Biochemist: The target is an archaeal tetrapyrrole biosynthesis glutamyl-tRNA reductase dimerisation domain-containing protein.

Target sequence: MASDGDIISSVLKGTRTMLSSETLLVEAIQDLVKDEVKRQIKEKLDASPELRKELKEAVKDLMEAKIHEAYAVLKIGKVGAKIGIELVPPELRKEIGHEIVSLFEKEVNKMLEQE

Starting minibinder: SERQRKIQALKRRMAALEGEISKVESSPDGGSPASQILIFFLKSFYTIAKSIVDILEAIEFADKVSNGDDEAMEDAFMNAYNQ

The predicted pose of the binder on its target:
């Protein structure tokens, strides 16, 4: 009785025999492995509430870290804009600096609820 | 949808800022102190806009995961794994 491993092995062997290009064979194998790994991850997550919970918590922590990093970069960008406004010649400052900075500061404050 | 509208508006402004930076960099006066100060200022605004987009996209992604979106969870795992 053929197992799932035997069937997969037979398909891979037949595919390799039919493909004349090493590049095409490698690409086909990579696609099959990527799809199979994704399917296995889904199956393990579906079968384990504990793993789903752990992954969900880890993803939440990752997203919170990304937001914290982006907020720090935002602070650097705001300091840079303030420095830049002080250094831009007056004629250029009127057209670009104040309008853009004011708009972004207003939108940032609303989003972060720090008004 | 409001969050997505803000993201797209900011991305349009980011594209406009990139265009202005390229114009200044490629001008005959691109190496002048005045031009370099202007480029620094424009890059600072780009950084602000990009940071806001990154925050909004992270919030949207976190909402998908909180609502049990399995595709978003799988994508987060695969993205982290492929780093």
């Amino acid at each position: 009785m053929a197992s799932d491993g035997d069937i997969i092995s037979s398909v891979l062997k037949g595919t390799r025999t039919m493909l004349s290009s090493e590049t095409l064979l490698v690409e086909a194998i990579q696609d099959l492995v990527k799809d199979e790994v994704k399917r296995q991850i889904k199956e393990k997550l579906d079968a384990s509430p504990e793993l789903r919970k752990e992954l969900k918590e880890a993803v939440k922590d990752l997203m919170e870290a990304k937001i914290h990093e982006a907020y720090a970069v935002l602070k650097i960008g705001k300091v840079g804009a303030k420095i830049g406004i002080e250094l831009v010649p007056p004629e250029l400052r009127k057209e670009i600096g104040h309008e853009i900075v004011s708009l972004f500061e207003k939108e940032v404050n609303k989003m972060l609820e720090q008004e | 949808s409001e969050r997505q509208r803000k993201i797209q508006a900011l991305k349009r402004r980011m594209a406009a800022l990139e265009g202005e930076i390229s114009k200044v960099e490629s001008s005959p006066d691109g190496g002048s102190p005045a031009s370099q100060i202007l480029i620094f200022f424009l890059k600072s605004f780009y950084t602000i806009a990009k940071s806001i987009v990154d925050i909004l996209e992270a919030i949207e992604f976190a909402d998908k995961v909180s609502n049990g979106d399995d595709e978003a969870m799988e994508d987060a795992f695969m993205n982290a794994y492929n780093q």

All structures and outcomes here are computed predictions, not measurements.

Binder Ala76, in helix 3, has no reliable contacts because the starting design cannot be confidently placed. How would you describe the impact of A76M?

Structural biologist: Negative, most likely. The mutant's placement is also uncertain, so contacts cannot explain why. The starting design remains the incumbent, our best so far.

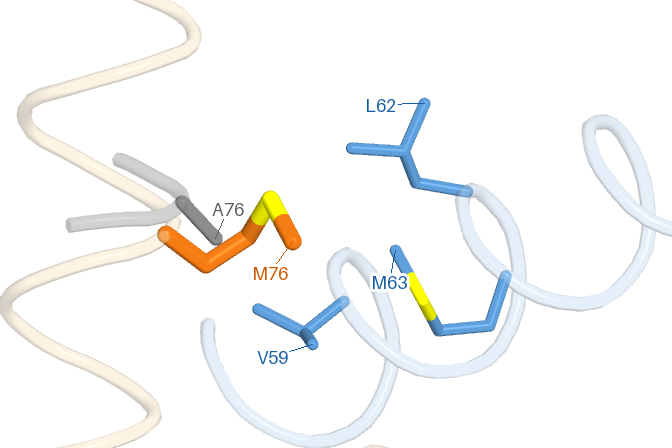
A76M near target Val59, Leu62 and Met63, with the old side chain gray, the new orange and target residues blue. In every panel, a dashed line is a polar contact in that particular model; the text follows the consensus of the predictions, so the two can differ.

Biochemist: Binder Phe41, in helix 2, likewise has no dependable partners. Would F41H lose grip on the target?

Structural biologist: No, its predicted grip stays about the same. Histidine lies against target Gly84, Ile85 and Phe104, without evident benefit, so phenylalanine stays.

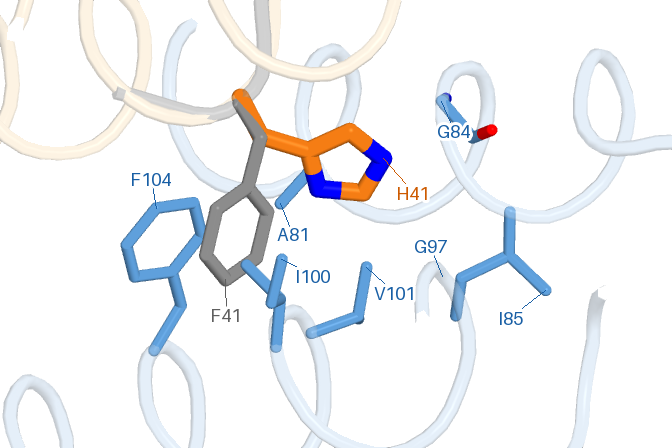
F41H near target Gly84, Ile85 and Phe104, with the old binder overlaid on the new pose.

Biochemist: How does E74I, replacing an equally unplaced glutamate in binder helix 3, compare with the incumbent?

Structural biologist: It probably outperforms it, and becomes the incumbent. Isoleucine nestles among target Lys38, Ile41, Lys42 and Leu45. Despite the lysines' charges, their hydrocarbon stems may help form a greasy patch that suits it.

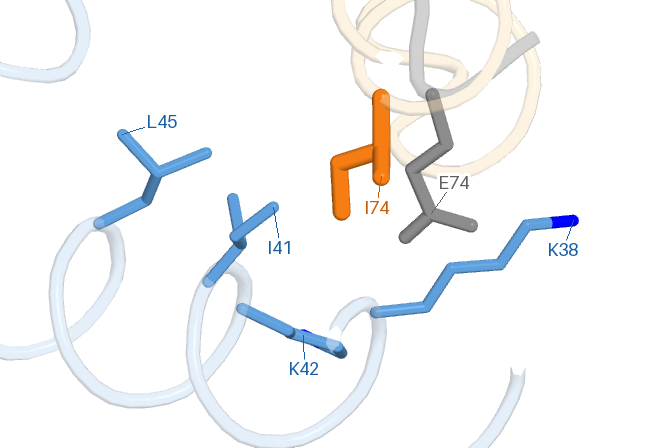
E74I with target Lys38, Ile41, Lys42 and Leu45.

Biochemist: Binder Val65, in helix 2, rests on target Lys56 and Val59. Does V65R leave binding intact?

Structural biologist: No, it impairs predicted binding. Arginine only grazes target Lys56, and the binder shifts: its Met73 reaches target Val59, but helix 2 loses contacts with target Gly80, Ile100 and Leu103. A long, charged side chain apparently fits poorly.

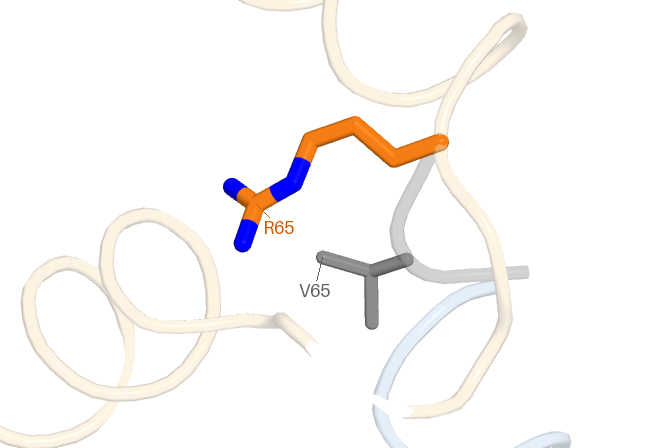
V65R, with the old binder overlaid on the new pose.

Biochemist: Binder Leu10, in helix 1, makes no consistent target contact. Will the target be bound less tightly after L10N?

Structural biologist: No, more tightly in the prediction, so this swap is kept. Asparagine merely brushes target Met111. Elsewhere, packing forms on target Gly80 and Ile83, is lost on Leu103 and changes hands on Ile100, so the benefit may be indirect.

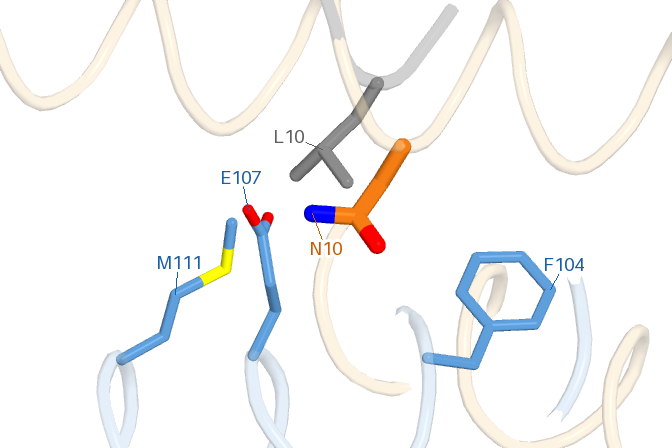
L10N with target Phe104, Glu107 and Met111.

Biochemist: Binder Ile55, in helix 2, meets target Ala70 and Tyr71. Is the I55F mutant a better binder than the incumbent?

Structural biologist: No, it is predicted to be poorer. The ring reaches target Ile67, Ala70, Met111 and Glu115, while contacts elsewhere with target Lys56, Ile100 and Val108 disappear. Its bulk may disturb the helix's seating.

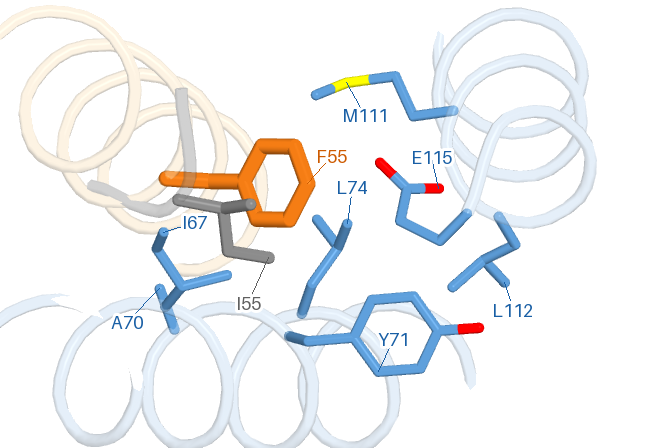
I55F with target Ile67, Ala70, Tyr71 and Met111.

Biochemist: In binder helix 2, Ile37 touches target Leu87 and Val88, and binder Phe61 touches target Met63. What is the impact of I37A+F61I?

Structural biologist: Positive, most likely, and both swaps carry forward. Alanine retains target Leu87, and isoleucine retains Met63. Binder Arg3 gains a salt bridge to target Glu115, and binder Lys6 a hydrogen bond to target Met111's backbone, though some packing is lost elsewhere. Smaller side chains may let the binder settle, but neither swap can be credited alone.

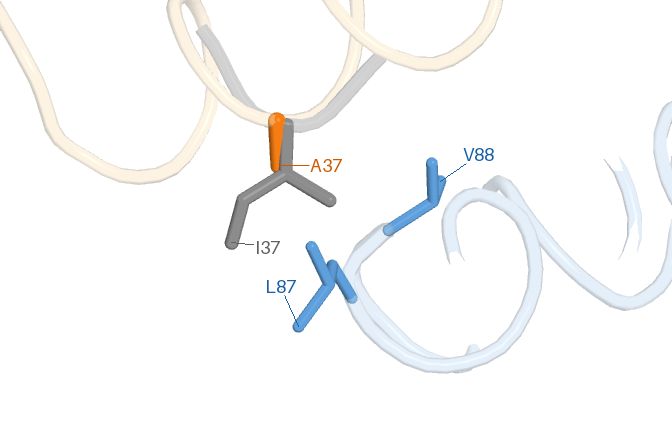
I37A with target Leu87 and Val88.

Biochemist: Binder Asp70, in helix 3, forms salt bridges with target Lys42 and Arg52, near the target's like-charged Asp46. Would D70L lose grip?

Structural biologist: No, the modelled grip is similar, and aspartate stays. Leucine leans on target Lys42, Leu45 and Arg52; packing and relief of repulsion may offset the lost bridges.

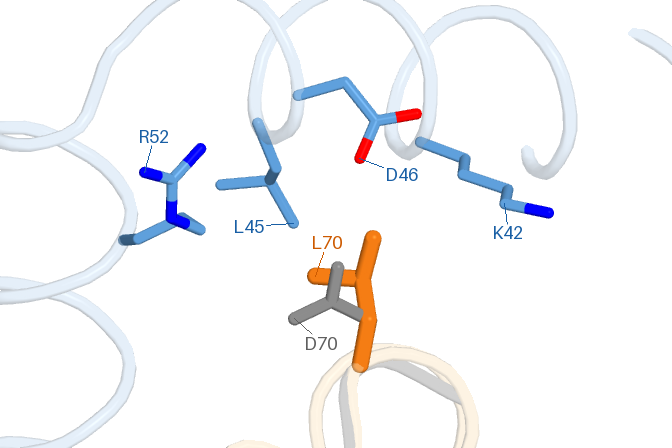
D70L with target Lys42, Leu45, Asp46 and Arg52.

Biochemist: Binder Ile52, in helix 2, contacts target Val108. How does I52M compare with the incumbent?

Structural biologist: It probably matches it, and is set aside. Methionine reaches target Leu74 and Met111, but binder Arg3 and Lys6 lose their polar links, suggesting an even trade.

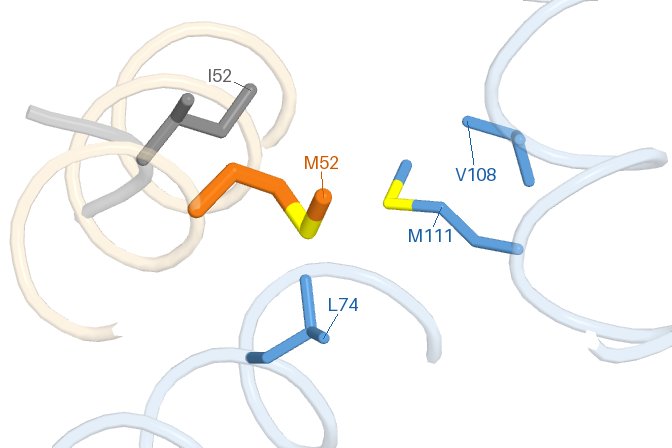
I52M with target Leu74, Val108 and Met111.

Biochemist: Binder Ala58, in helix 2, sits against target Ile67. Does A58I leave binding intact?

Structural biologist: Yes, predicted binding is essentially untouched, so alanine stays. Isoleucine adds target Met63 and Lys66, perhaps offset by packing lost on target Lys56 and Val73.

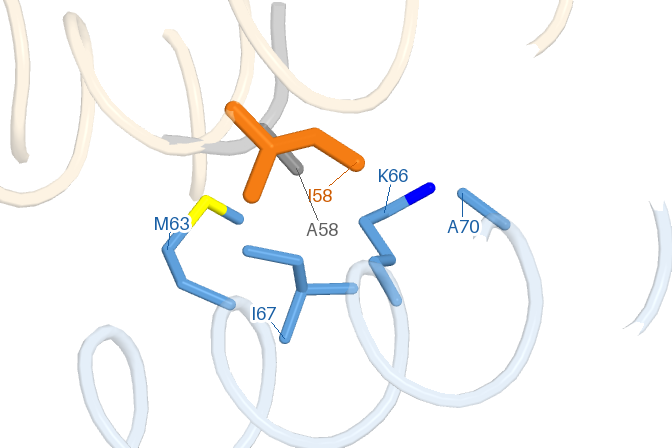
A58I with target Met63, Lys66 and Ile67.

Biochemist: Neighboring binder Ile59 also touches target Ile67. Will the target be held less tightly after I59Q?

Structural biologist: No, a tighter hold is expected, making this the incumbent. Glutamine keeps that contact. Binder Asn10 gains a hydrogen bond to target Glu107, and binder Ile48 and Ile52 gain packing, while binder Arg3 and Lys6 lose their links. The gain may come from this rearrangement.

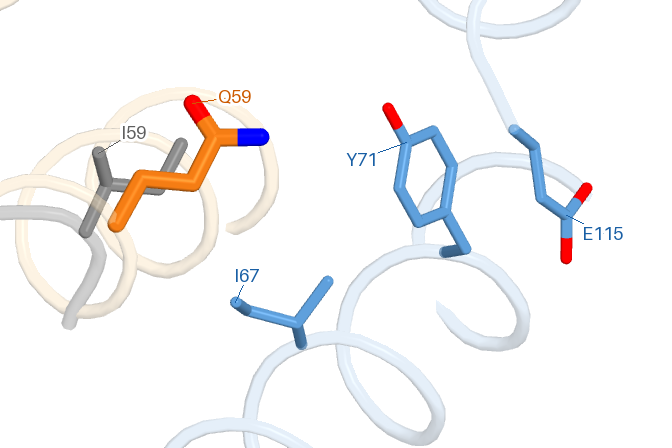
I59Q with target Ile67, Tyr71 and Glu115.

Biochemist: Binder Ser26, in helix 1, has no lasting target partner, while Phe77, in helix 3, touches target Ile41 and Leu55. Is S26N+F77A a better binder?

Structural biologist: No, it is predicted to be on par, and neither swap is kept. Asparagine finds no partner, and alanine skims target Leu55 and Val59. New packing by binder Asp70 and Met73 may compensate.

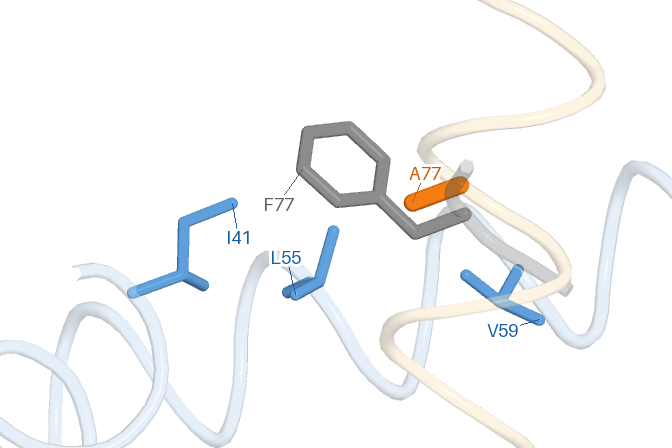
F77A with target Ile41, Leu55 and Val59.

Biochemist: Binder Phe41 now contacts target Ala81, Gly84, Ile85, Val88 and Ile96. How would you describe the effect of F41V?

Structural biologist: Positive, most likely, so it joins the incumbent. Valine keeps target Gly84, Ile85 and Ile96. Binder Arg13 and Phe45 gain target Leu103 and Ile100, respectively, though binder Phe40 and Ser44 lose contacts. A compact side chain may seat the helix better than a ring, consistent with histidine's lack of benefit in the starting design.

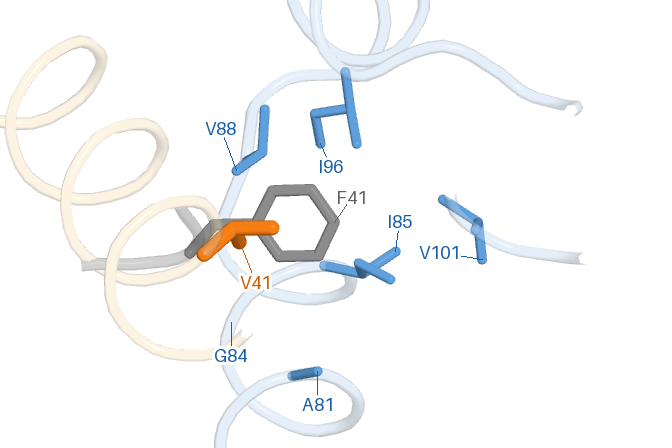
F41V with target Gly84, Ile85 and Ile96.

Biochemist: Binder Asp54, in helix 2, just grazes target Ala70. Would D54E loosen the grip?

Structural biologist: No, the computed grip is much the same, so aspartate stays. Glutamate also only brushes that alanine, its extra length apparently finding nothing useful.

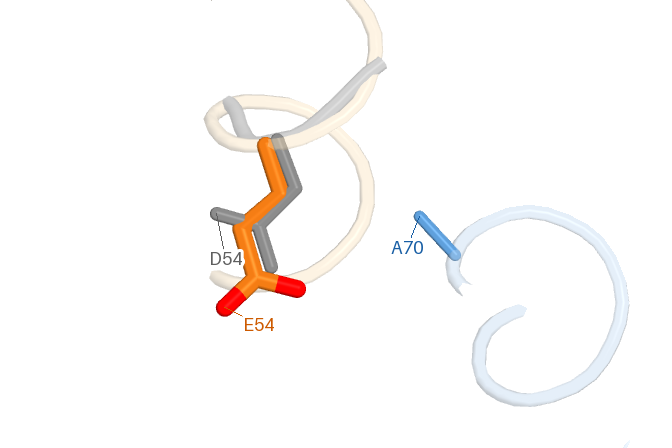
D54E with target Ala70.

Biochemist: Binder Asp75, in helix 3, forms a salt bridge with target Lys38. How does D75T measure up?

Structural biologist: It probably equals the incumbent, which stands. Threonine hydrogen-bonds to that lysine and binder Glu71 takes over the bridge, plausibly compensating.

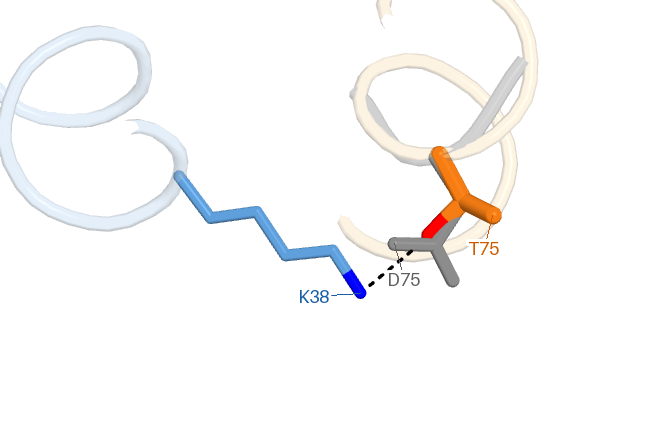
D75T with target Lys38.

Biochemist: Binder Ile55 now touches target Ala70, Tyr71 and Met111. Does I55V preserve binding?

Structural biologist: Yes, it is predicted to be essentially unchanged, and isoleucine stays. Valine keeps the same partners, so this site seems to tolerate trimming better than phenylalanine's bulk.

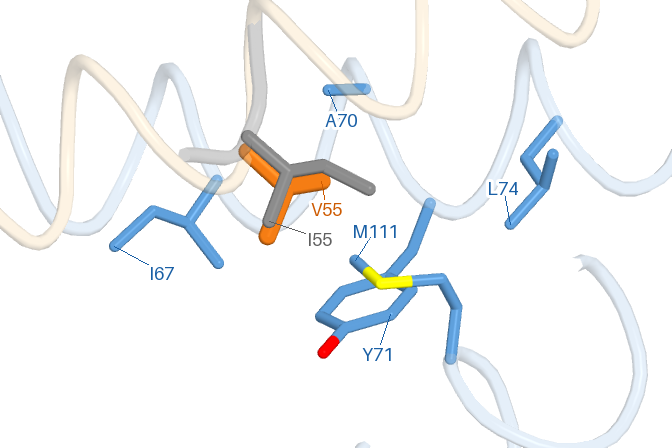
I55V with target Ala70, Tyr71 and Met111.

Biochemist: Binder Met78, in helix 3, lies on target Val37, Lys38 and Ile41. Will M78K bind less tightly?

Structural biologist: No, about equally tightly by prediction, and it is not adopted. Lysine makes no stable target contact, suggesting that methionine's packing is dispensable.

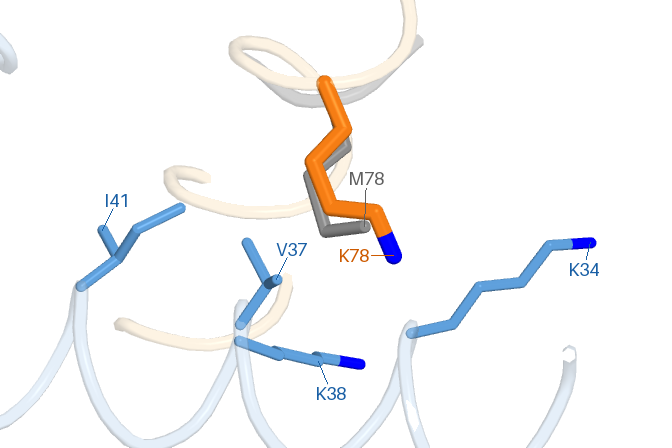
M78K with target Val37, Lys38 and Ile41.

Biochemist: Binder Leu38, in helix 2, meets target Ile96. Is L38F a better binder than the incumbent?

Structural biologist: No, they are modelled as on par, so leucine stays. The ring meets the same residue and seemingly adds nothing.

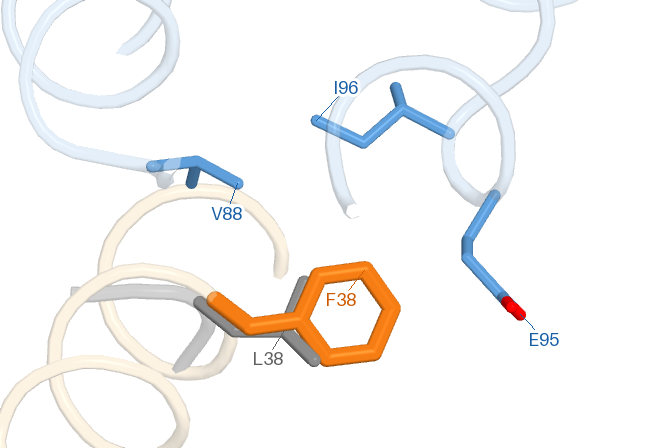
L38F with target Val88, Glu95 and Ile96.

Biochemist: Binder Ser51, in helix 2, touches target Val73 and Leu74. What is the impact of S51A?

Structural biologist: Negligible, most likely, and serine stays. Alanine holds both contacts, so the hydroxyl appears unimportant.

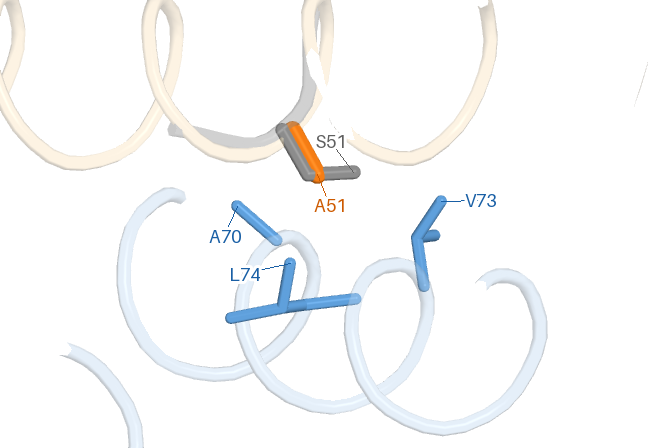
S51A with target Ala70, Val73 and Leu74.

Biochemist: Which design ranks highest overall?

Structural biologist: The one carrying L10N+I37A+F41V+I59Q+F61I+E74I. It is predicted to be far better than the start, with a confidently modelled interface.

Its sequence: SERQRKIQANKRRMAALEGEISKVESSPDGGSPASQALIFVLKSFYTIAKSIVDILEAQEIADKVSNGDDEAMIDAFMNAYNQ

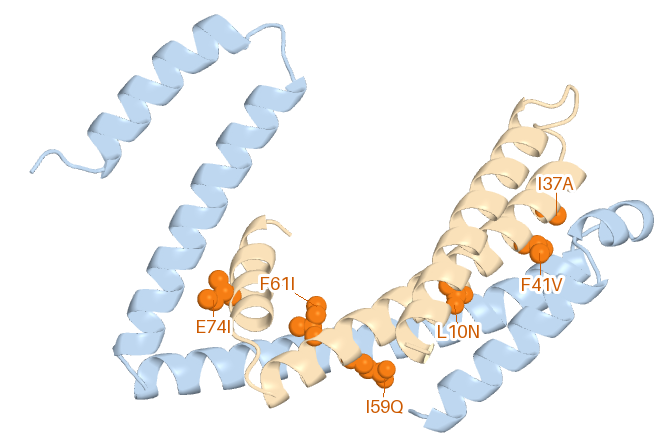
The final complex, target pale blue and binder pale orange, with side chains differing from the start as orange spheres.

Biochemist: What does this target want from a binder?

Structural biologist: The predictions favor a largely nonpolar helix 2 face, with binder Phe45, Ile48, Ile52 and Ile55 covering a target surface that includes Tyr71, Leu74, Phe104 and Met111. Moderate size suits it: valine at binder position 41, isoleucine or valine at 55, and Ala37 with Ile61, assessed only together. On helix 3, they favor hydrophobic binder Ile74 against target Ile41 and Leu45. Polar binder Asn10 and Gln59 are preferred to their greasy predecessors.

They disfavor arginine at binder position 65, phenylalanine at 55 and, in the poorly placed starting design, methionine at 76. Extra bulk at 38, 54 or 58 brings no predicted gain, so overall fit seems to matter more than added contacts.